The target is a bacterial L-dopachrome isomerase: MPFIKVQTNQKVKKEEELLKKLSAEMAEQLGKPESYIMTALEAELKMTFGGSTEKTAFIEVKSIGLKQSMTEELSQFICEFMEKELEIEQDRIYIEFADAPGAMWGWDGGTF

The starting design is a 94-residue minibinder: PSEIQLGLIEKALIKFDILRKAKGKEEYKRTLREVLEIAAEYYAEEGIEANFDGYSLFEKEFEVAQFYLIIKKHEDLLSEEYLELLEDFANDWF

Predicted complex (target, then binder):
Amino acid sequence: MPFIKVQTNQKVKKEEELLKKLSAEMAEQLGKPESYIMTALEAELKMTFGGSTEKTAFIEVKSIGLKQSMTEELSQFICEFMEKELEIEQDRIYIEFADAPGAMWGWDGGTF
Amino acid sequence: PSEIQLGLIEKALIKFDILRKAKGKEEYKRTLREVLEIAAEYYAEEGIEANFDGYSLFEKEFEVAQFYLIIKKHEDLLSEEYLELLEDFANDWF
């Protein structure tokens, strides 16, 4: 039941297409059914990184069972994705990974 | 749940472990179908008729999630080995 949120100061021309591509690729990277993936985008935000307003992004990846051993490969994938799709340099991308126990993840009136 | 339903829960947990480890589209589709067949048997014990053959992949995968929630409600009835299967599936599948 992963949630991926992208926050950026960049304009995204085809927002829905970006989110659908991120959803499919993150499902593959996480080894989970895409049916369970949620993606969200906040574009054209007022942001700085290192005191600069140049292109930047902050990504949140929240998932049940997100192990620390997965995060380096996920970081590489997400940074490459953001550079390819939004022309944001990888050294201007922060990613926060959050693991949740199933009991802390709600869906349809229950938890996992 | 009935004694039959508890047996079906245990069978489902074993199939969950196979489903999350499935390699290739054919094994995935077969195992997904087998899990849903177990769910249909479980529902039949309550007098509920269910047939998932015409469902999309999206619908089938959310039916598995629904069945998981039902099994989760009965987790106090499970031995440690089956509780581990329940947790493993949630961590890898959901």
């Amino acid at each position: 039941m992963p949630f991926i949120k992208v926050q950026t100061n960049q304009k995204v021309k085809k927002e829905e297409e970006l989110l659908k591509k991120l959803s499919a690729e993150m499902a593959e990277q996480l080894g989970k059914p895409e049916s369970y993936i949620m993606t969200a985008l906040e574009a054209e935000l007022k942001m700085t990184f290192g005191g600069s307003t140049e292109k930047t992004a902050f990504i949140e990846v929240k998932s049940i069972g997100l192990k620390q051993s997965m995060t380096e490969e996920l970081s590489q994938f997400i940074c490459e994705f953001m550079e390819k799709e939004l022309e944001i340099e990888q050294d201007r991308i922060y990613i926060e990974f959050a693991d949740a126990p199933g009991a802390m993840w709600g869906w349809d009136g229950g938890t996992f | 749940p009935s004694e039959i339903q508890l047996g079906l829960i245990e069978k489902a947990l074993i199939k969950f472990d196979i489903l999350r480890k499935a390699k290739g589209k054919e094994e995935y589709k077969r195992t997904l179908r087998e899990v849903l067949e177990i769910a249909a048997e479980y529902y039949a014990e309550e007098g509920i008729e269910a047939n998932f053959d015409g469902y999309s992949l999206f619908e089938k995968e959310f039916e598995v999630a629904q069945f998981y929630l039902i099994i989760k409600k009965h987790e106090d009835l499970l031995s440690e080995e089956y509780l581990e299967l329940l947790e493993d599936f949630a961590n890898d599948w959901f």

The site on the target combines Ser35 and Tyr36, both in a helix, with a short stretch of strand and several loops, which carry Met1, Lys32, Pro33, Trp107 and Phe112. The binder faces it with helices 3 and 4 and its final residue. Every structure and binding outcome here is computed rather than measured. Each design is made from, and compared with, the best so far, called the template.

## Design 1: W93Q+F94M

At the binder's end, Trp93 rests against target Pro33 and Tyr36, while Phe94 touches target Met1, Tyr36 and Phe112. Is W93Q+F94M likely to hurt the interaction?

Result: Yes, it is predicted to hurt badly, and no reliable binding arrangement emerges. Removing both aromatic rings may cost too much nonpolar packing, though the blame cannot be divided between them.

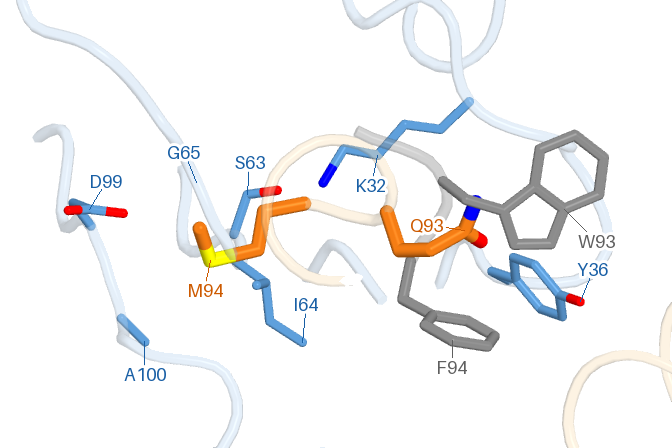
W93Q+F94M laid onto the template's pose, with old side chains gray, new ones orange, and target residues including Lys32, Tyr36 and Ile64 blue. In every panel, a dashed line is a polar contact in that particular model; the discussion ignores those that don't recur across predictions.

## Design 2: A65F+D92E

Binder Ala65, in helix 3, sits against target Trp107. Binder Asp92, in helix 4, only grazes target Gly31 and Lys32. With A65F+D92E, is binding predicted to drop?

Result: Yes, it is predicted to drop steeply, and the binder cannot be placed with confidence. A bulky ring replacing a methyl group seems a likelier cause than a slightly longer acid, but this pair cannot settle that.

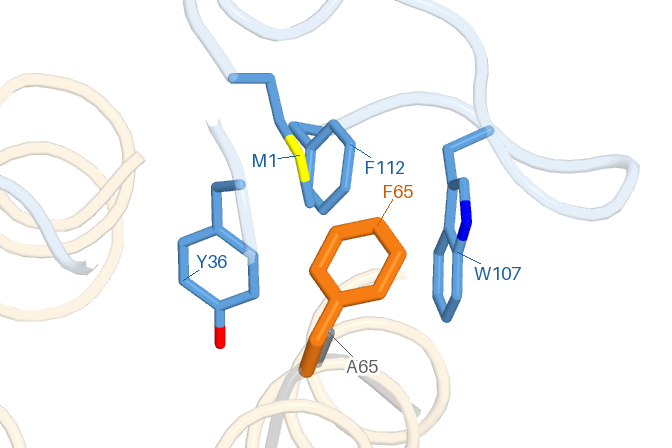
A65F laid onto the template's pose, near target Tyr36, Trp107 and Phe112.

## Design 3: F62H+A65K

In helix 3, binder Phe62 lies against target Ser35, Tyr36 and Trp107, sharing the last with binder Ala65. Which way does binding move with F62H+A65K?

Result: Sharply downward in the prediction, with no dependable model of the complex. Both changes put polar groups against aromatic rings, which may not repay the cost of shedding their water.

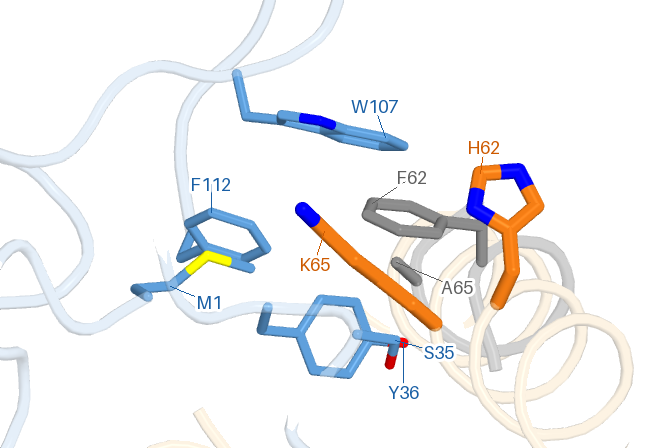
F62H+A65K beside target Ser35, Tyr36 and Trp107.

## Design 4: F62Y+L69V

Binder Phe62 spans target Ser35, Tyr36 and Trp107. Further along helix 3, Leu69 meets target Trp107 and Phe112. What does F62Y+L69V do to predicted affinity?

Result: Predicted affinity falls a long way, and the binder's position becomes uncertain. Tyrosine's hydroxyl may lack room, or valine, shorter and less suited to helices, may fail to reach the target's rings.

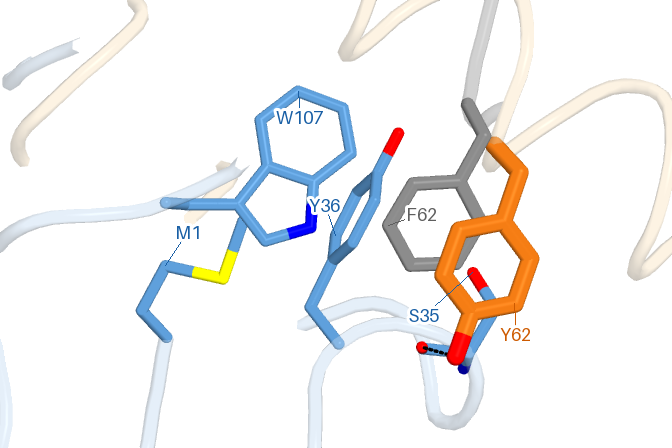
F62Y beside target Ser35, Tyr36 and Trp107.

## Design 5: A65F

Here binder Ala65, whose methyl group meets target Trp107, changes alone. Does the A65F design lose affinity?

Result: Yes, much of the predicted affinity is lost, and no convincing complex forms. Phenylalanine therefore does the damage without D92E. The helix probably lies too close to the target here to admit a ring.

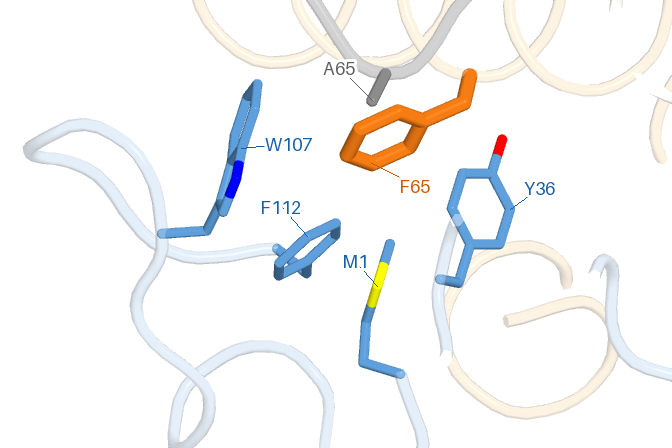
A65F among target Met1, Tyr36, Trp107 and Phe112.

## Design 6: F58A

Binder Phe58, earlier in helix 3, leans on target Ser35. Is F58A expected to enhance or reduce affinity?

Result: It is expected to enhance it, and this design becomes the template. Ala58 scarcely reaches target Ser35, and binder Glu61 stops packing against that serine while keeping its hydrogen bond to it. Less contact is favored here, perhaps because a large nonpolar ring is an awkward neighbor for a small polar residue.

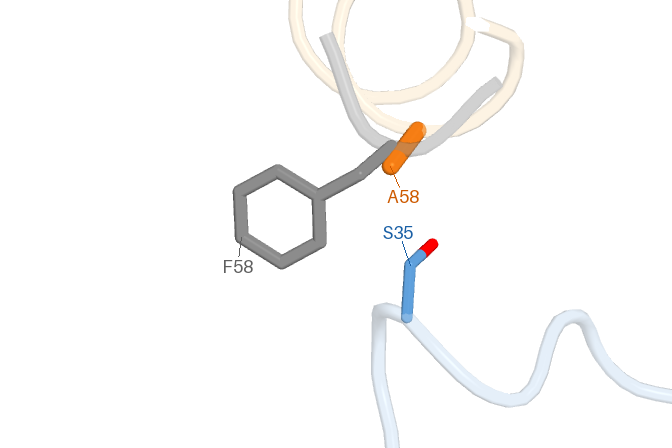
F58A next to target Ser35.

## Design 7: A65N+W93M

Binder Ala65 touches target Trp107, and binder Trp93 covers target Pro33 and Tyr36. Would you expect A65N+W93M to hurt the interaction?

Result: Yes, the predicted harm is severe, leaving no trustworthy pose. Asparagine is larger and more polar than alanine, which fits the idea of a tight space at 65, though losing the tryptophan may also contribute.

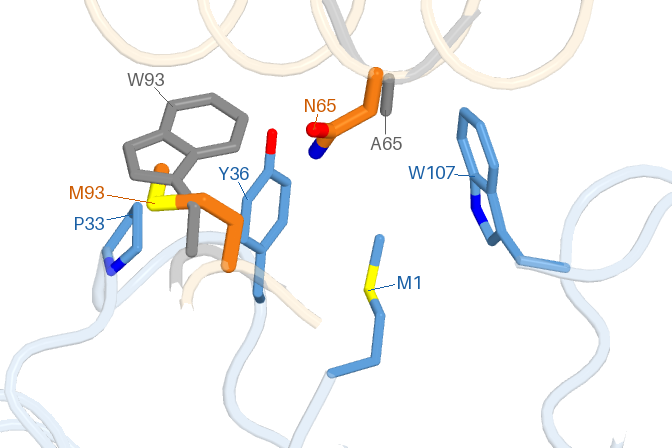
A65N+W93M laid onto the template's pose, near target Pro33, Tyr36 and Trp107.

## Design 8: Q66N

Binder Gln66, in helix 3, lies against target Trp107 and hydrogen bonds to target Asp108. Suppose Q66N shortens it by one carbon: is binding predicted to drop?

Result: No, it is predicted to stay about level, and the template is kept. Asn66 still touches target Trp107 but loses the hydrogen bond. That bond seems to add little, perhaps because water can take its place.

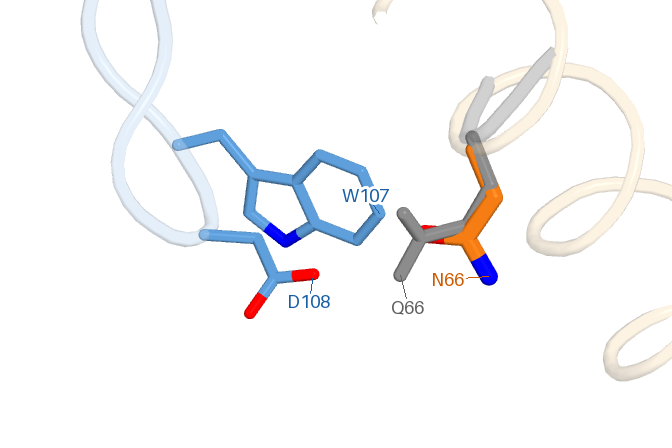
Q66N beside target Trp107 and Asp108.

## Design 9: E61Y+L69F

Binder Glu61, in helix 3, touches target Pro33 and Tyr36, with a hydrogen bond to target Ser35 and a backbone hydrogen bond involving target Tyr36. Binder Leu69 contacts target Trp107 and Phe112. In which direction does E61Y+L69F move binding?

Result: Downward, as predicted binding deteriorates greatly and the docking becomes unreliable. Tyrosine may break the glutamate's hydrogen bonds, phenylalanine may crowd the target's rings, or both.

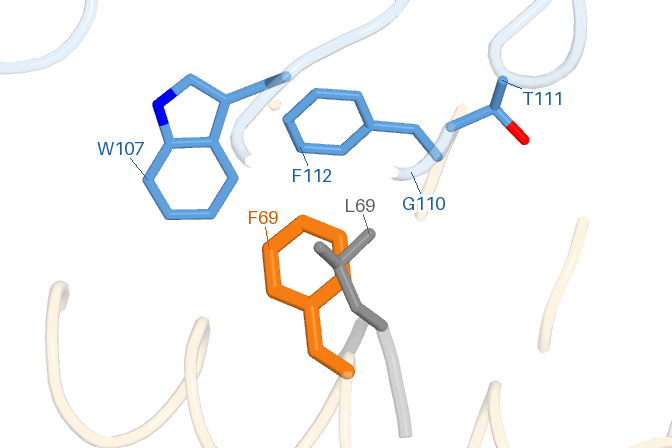
L69F near target Trp107, Gly110, Thr111 and Phe112.

## Design 10: F62L+Q66K

Binder Phe62 touches target Ser35, Tyr36 and Trp107, while binder Gln66 engages target Trp107 and Asp108. How does predicted affinity respond to F62L+Q66K?

Result: Predicted affinity holds roughly steady, so the template stays. Leu62 keeps only target Tyr36, and Lys66 only target Trp107. Meanwhile target Tyr36 gains packing from binder Ala65 and a hydrogen bond from binder Trp93, which may offset the losses.

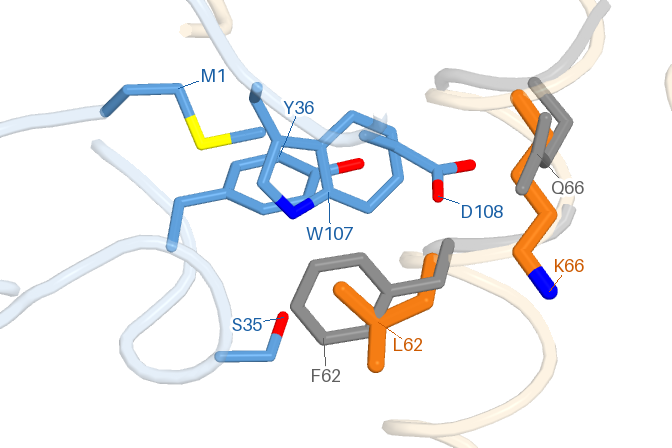
F62L+Q66K with target Ser35, Tyr36, Trp107 and Asp108.

## Design 11: F94V

The binder's last residue, Phe94, nestles against target Met1, Tyr36 and Phe112, and shares a backbone-to-backbone hydrogen bond with that methionine. Does F94V cost affinity?

Result: Yes, predicted affinity is lower. Val94 keeps the hydrogen bond and its contacts with target Met1 and Phe112, but no longer reaches target Tyr36. The ring's longer reach is probably what valine cannot replace.

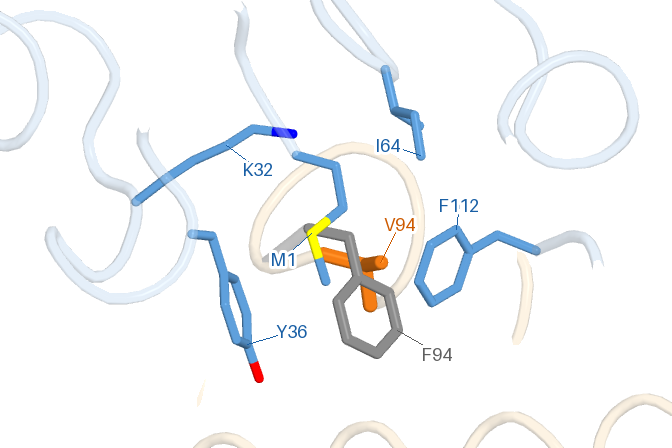
F94V among target Met1, Lys32, Tyr36 and Phe112.

## Design 12: F62L+L69I

Binder Phe62 and Leu69 both touch target Trp107, the first also meeting target Ser35 and Tyr36, the second target Phe112. Is F62L+L69I expected to enhance or reduce affinity?

Result: It is expected to do neither, and the template stands. Leu62 again keeps only target Tyr36, while Ile69 retains both partners and adds target Gly110. Binder Ala65 picks up target Tyr36, and binder Phe94 gains a backbone hydrogen bond to target Lys32. These medium-sized nonpolar side chains appear to be accommodated through small adjustments.

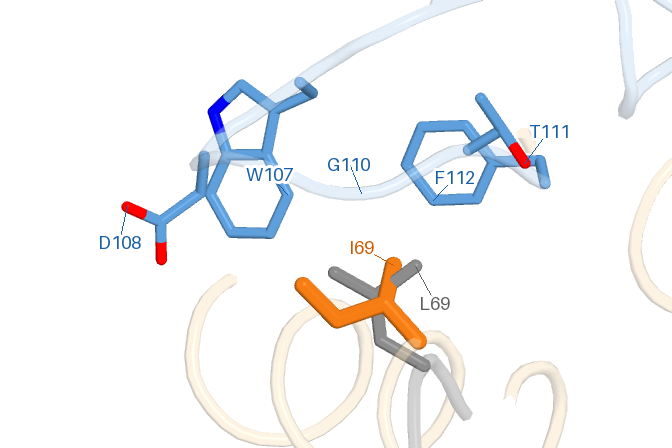
L69I near target Trp107, Gly110 and Phe112.

## Design 13: K72I+D92L

Binder Lys72, in helix 3, lies against target Phe112, and binder Asp92 brushes target Gly31 and Lys32. Is K72I+D92L likely to hurt the interaction?

Result: No, it is predicted to help, and both changes join F58A in the template. Ile72 still meets target Phe112, and Leu92 remains at the fringe. Isoleucine may suit an aromatic neighbor better than charged lysine does, but the contacts hardly differ and neither change is isolated.

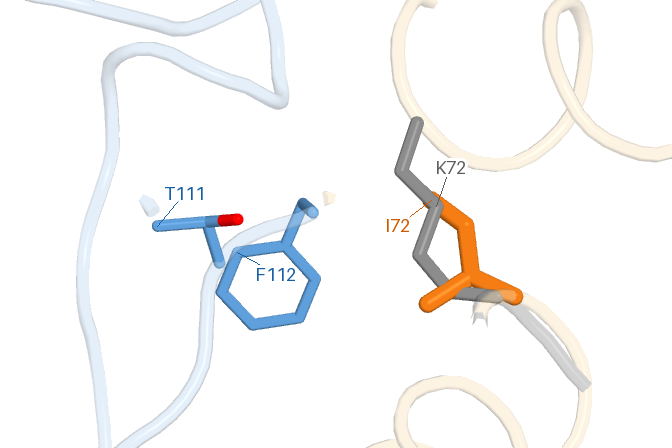
K72I beside target Thr111 and Phe112.

## Design 14: W93V

Binder Trp93, in helix 4 and now next to Leu92, rests on target Pro33 and Tyr36. If W93V is introduced alone, is binding predicted to drop?

Result: Yes, it is predicted to drop heavily, with no secure placement of the binder. In this template, the broad tryptophan ring apparently supplies packing that a small valine cannot.

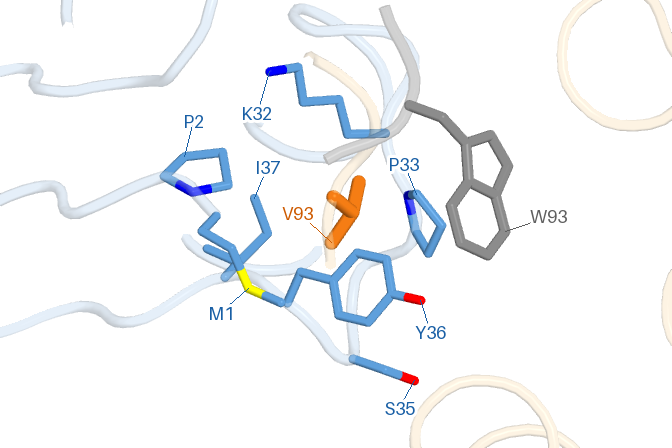
W93V laid onto the template's pose, near target Lys32, Pro33 and Tyr36.

## Design 15: L69M+W93E

In the current template, binder Leu69 touches target Trp107, Gly110, Thr111 and Phe112, and binder Trp93 touches target Pro33 and Tyr36. Which way does L69M+W93E send binding?

Result: Far downward in the prediction, and the complex is too uncertain to read contacts from. A charged glutamate probably suits the proline and tyrosine rings poorly, although the more flexible methionine may share the blame.

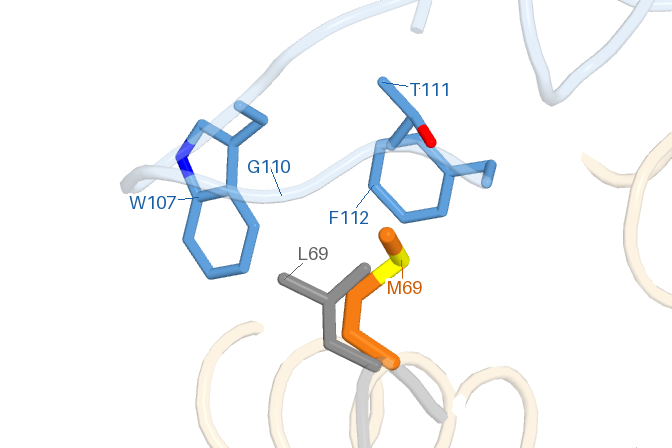
L69M laid onto the template's pose, near target Trp107, Gly110, Thr111 and Phe112.

## Design 16: E61D

Binder Glu61 lies against target Pro33 and Tyr36 and hydrogen bonds with target Ser35 and Tyr36. E61D keeps the charge on a shorter side chain. What happens to predicted affinity?

Result: Predicted affinity falls sharply, and no credible pose remains. Negative charge alone is evidently insufficient. Glutamate's extra carbon likely brings its carboxylate within hydrogen-bonding reach of the target.

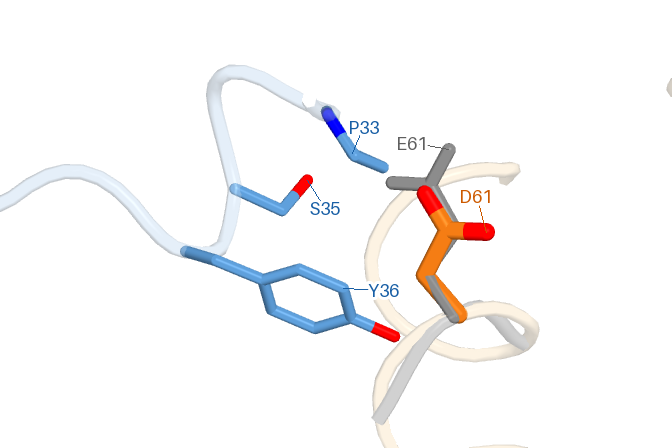
E61D laid onto the template's pose, beside target Pro33, Ser35 and Tyr36.

## Design 17: L92D+W93V

Binder Leu92 skims target Gly31 and Lys32, while binder Trp93 contacts target Pro33 and Tyr36. L92D+W93V restores the starting aspartate and puts valine beside it. Does this design lose affinity?

Result: No, it gains predicted affinity and becomes the template. Asp92 makes only the same faint contacts, and Val93 keeps target Pro33 but not Tyr36, so the contacts do not explain the gain. Only position 92 separates this from design 14, showing that valine's fate depends on its neighbor. Perhaps aspartate suits an exposed spot near the target's positive Lys32.

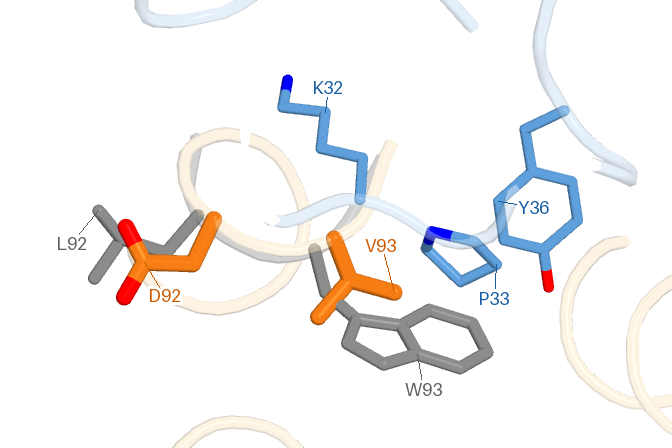
L92D+W93V beside target Lys32, Pro33 and Tyr36.

## The best design and what this target wants

Design 17 is the best overall, with far better predicted binding than the start and a confidently modelled interface. It carries F58A+K72I+W93V: PSEIQLGLIEKALIKFDILRKAKGKEEYKRTLREVLEIAAEYYAEEGIEANFDGYSLAEKEFEVAQFYLIIIKHEDLLSEEYLELLEDFANDVF

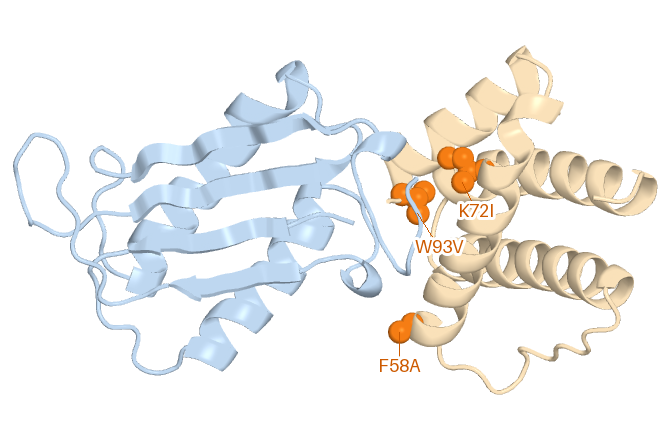
The whole final complex, with the target pale blue, the binder pale orange, and the side chains changed by F58A+K72I+W93V as orange spheres.

The predictions favor a closely fitted, mostly nonpolar surface against target Tyr36, Trp107 and Phe112, with a polar anchor at target Ser35. Single changes give the clearest guidance for the binder: glutamate rather than the shorter aspartate at 61, small alanine rather than phenylalanine at 58 and 65, and phenylalanine rather than valine at 94.

Paired changes give softer guidance. Binder position 62 accepts phenylalanine or leucine, and 69 leucine or isoleucine. Histidine or tyrosine at 62, lysine or asparagine at 65, and valine, phenylalanine or methionine at 69 occur only in pairs predicted to bind far worse, so they deserve caution. Nonpolar Ile72 belongs to an improving pair, while the hydrogen bond from Gln66 looks dispensable. Binder Tyr68 and Asn91 hydrogen bond with target Phe112 and Lys32 respectively, but are never varied.

Finally, binder positions 92 and 93 are best chosen together. The predictions accept Trp93 beside either aspartate or leucine, favor Val93 beside aspartate, and warn against Val93 beside leucine.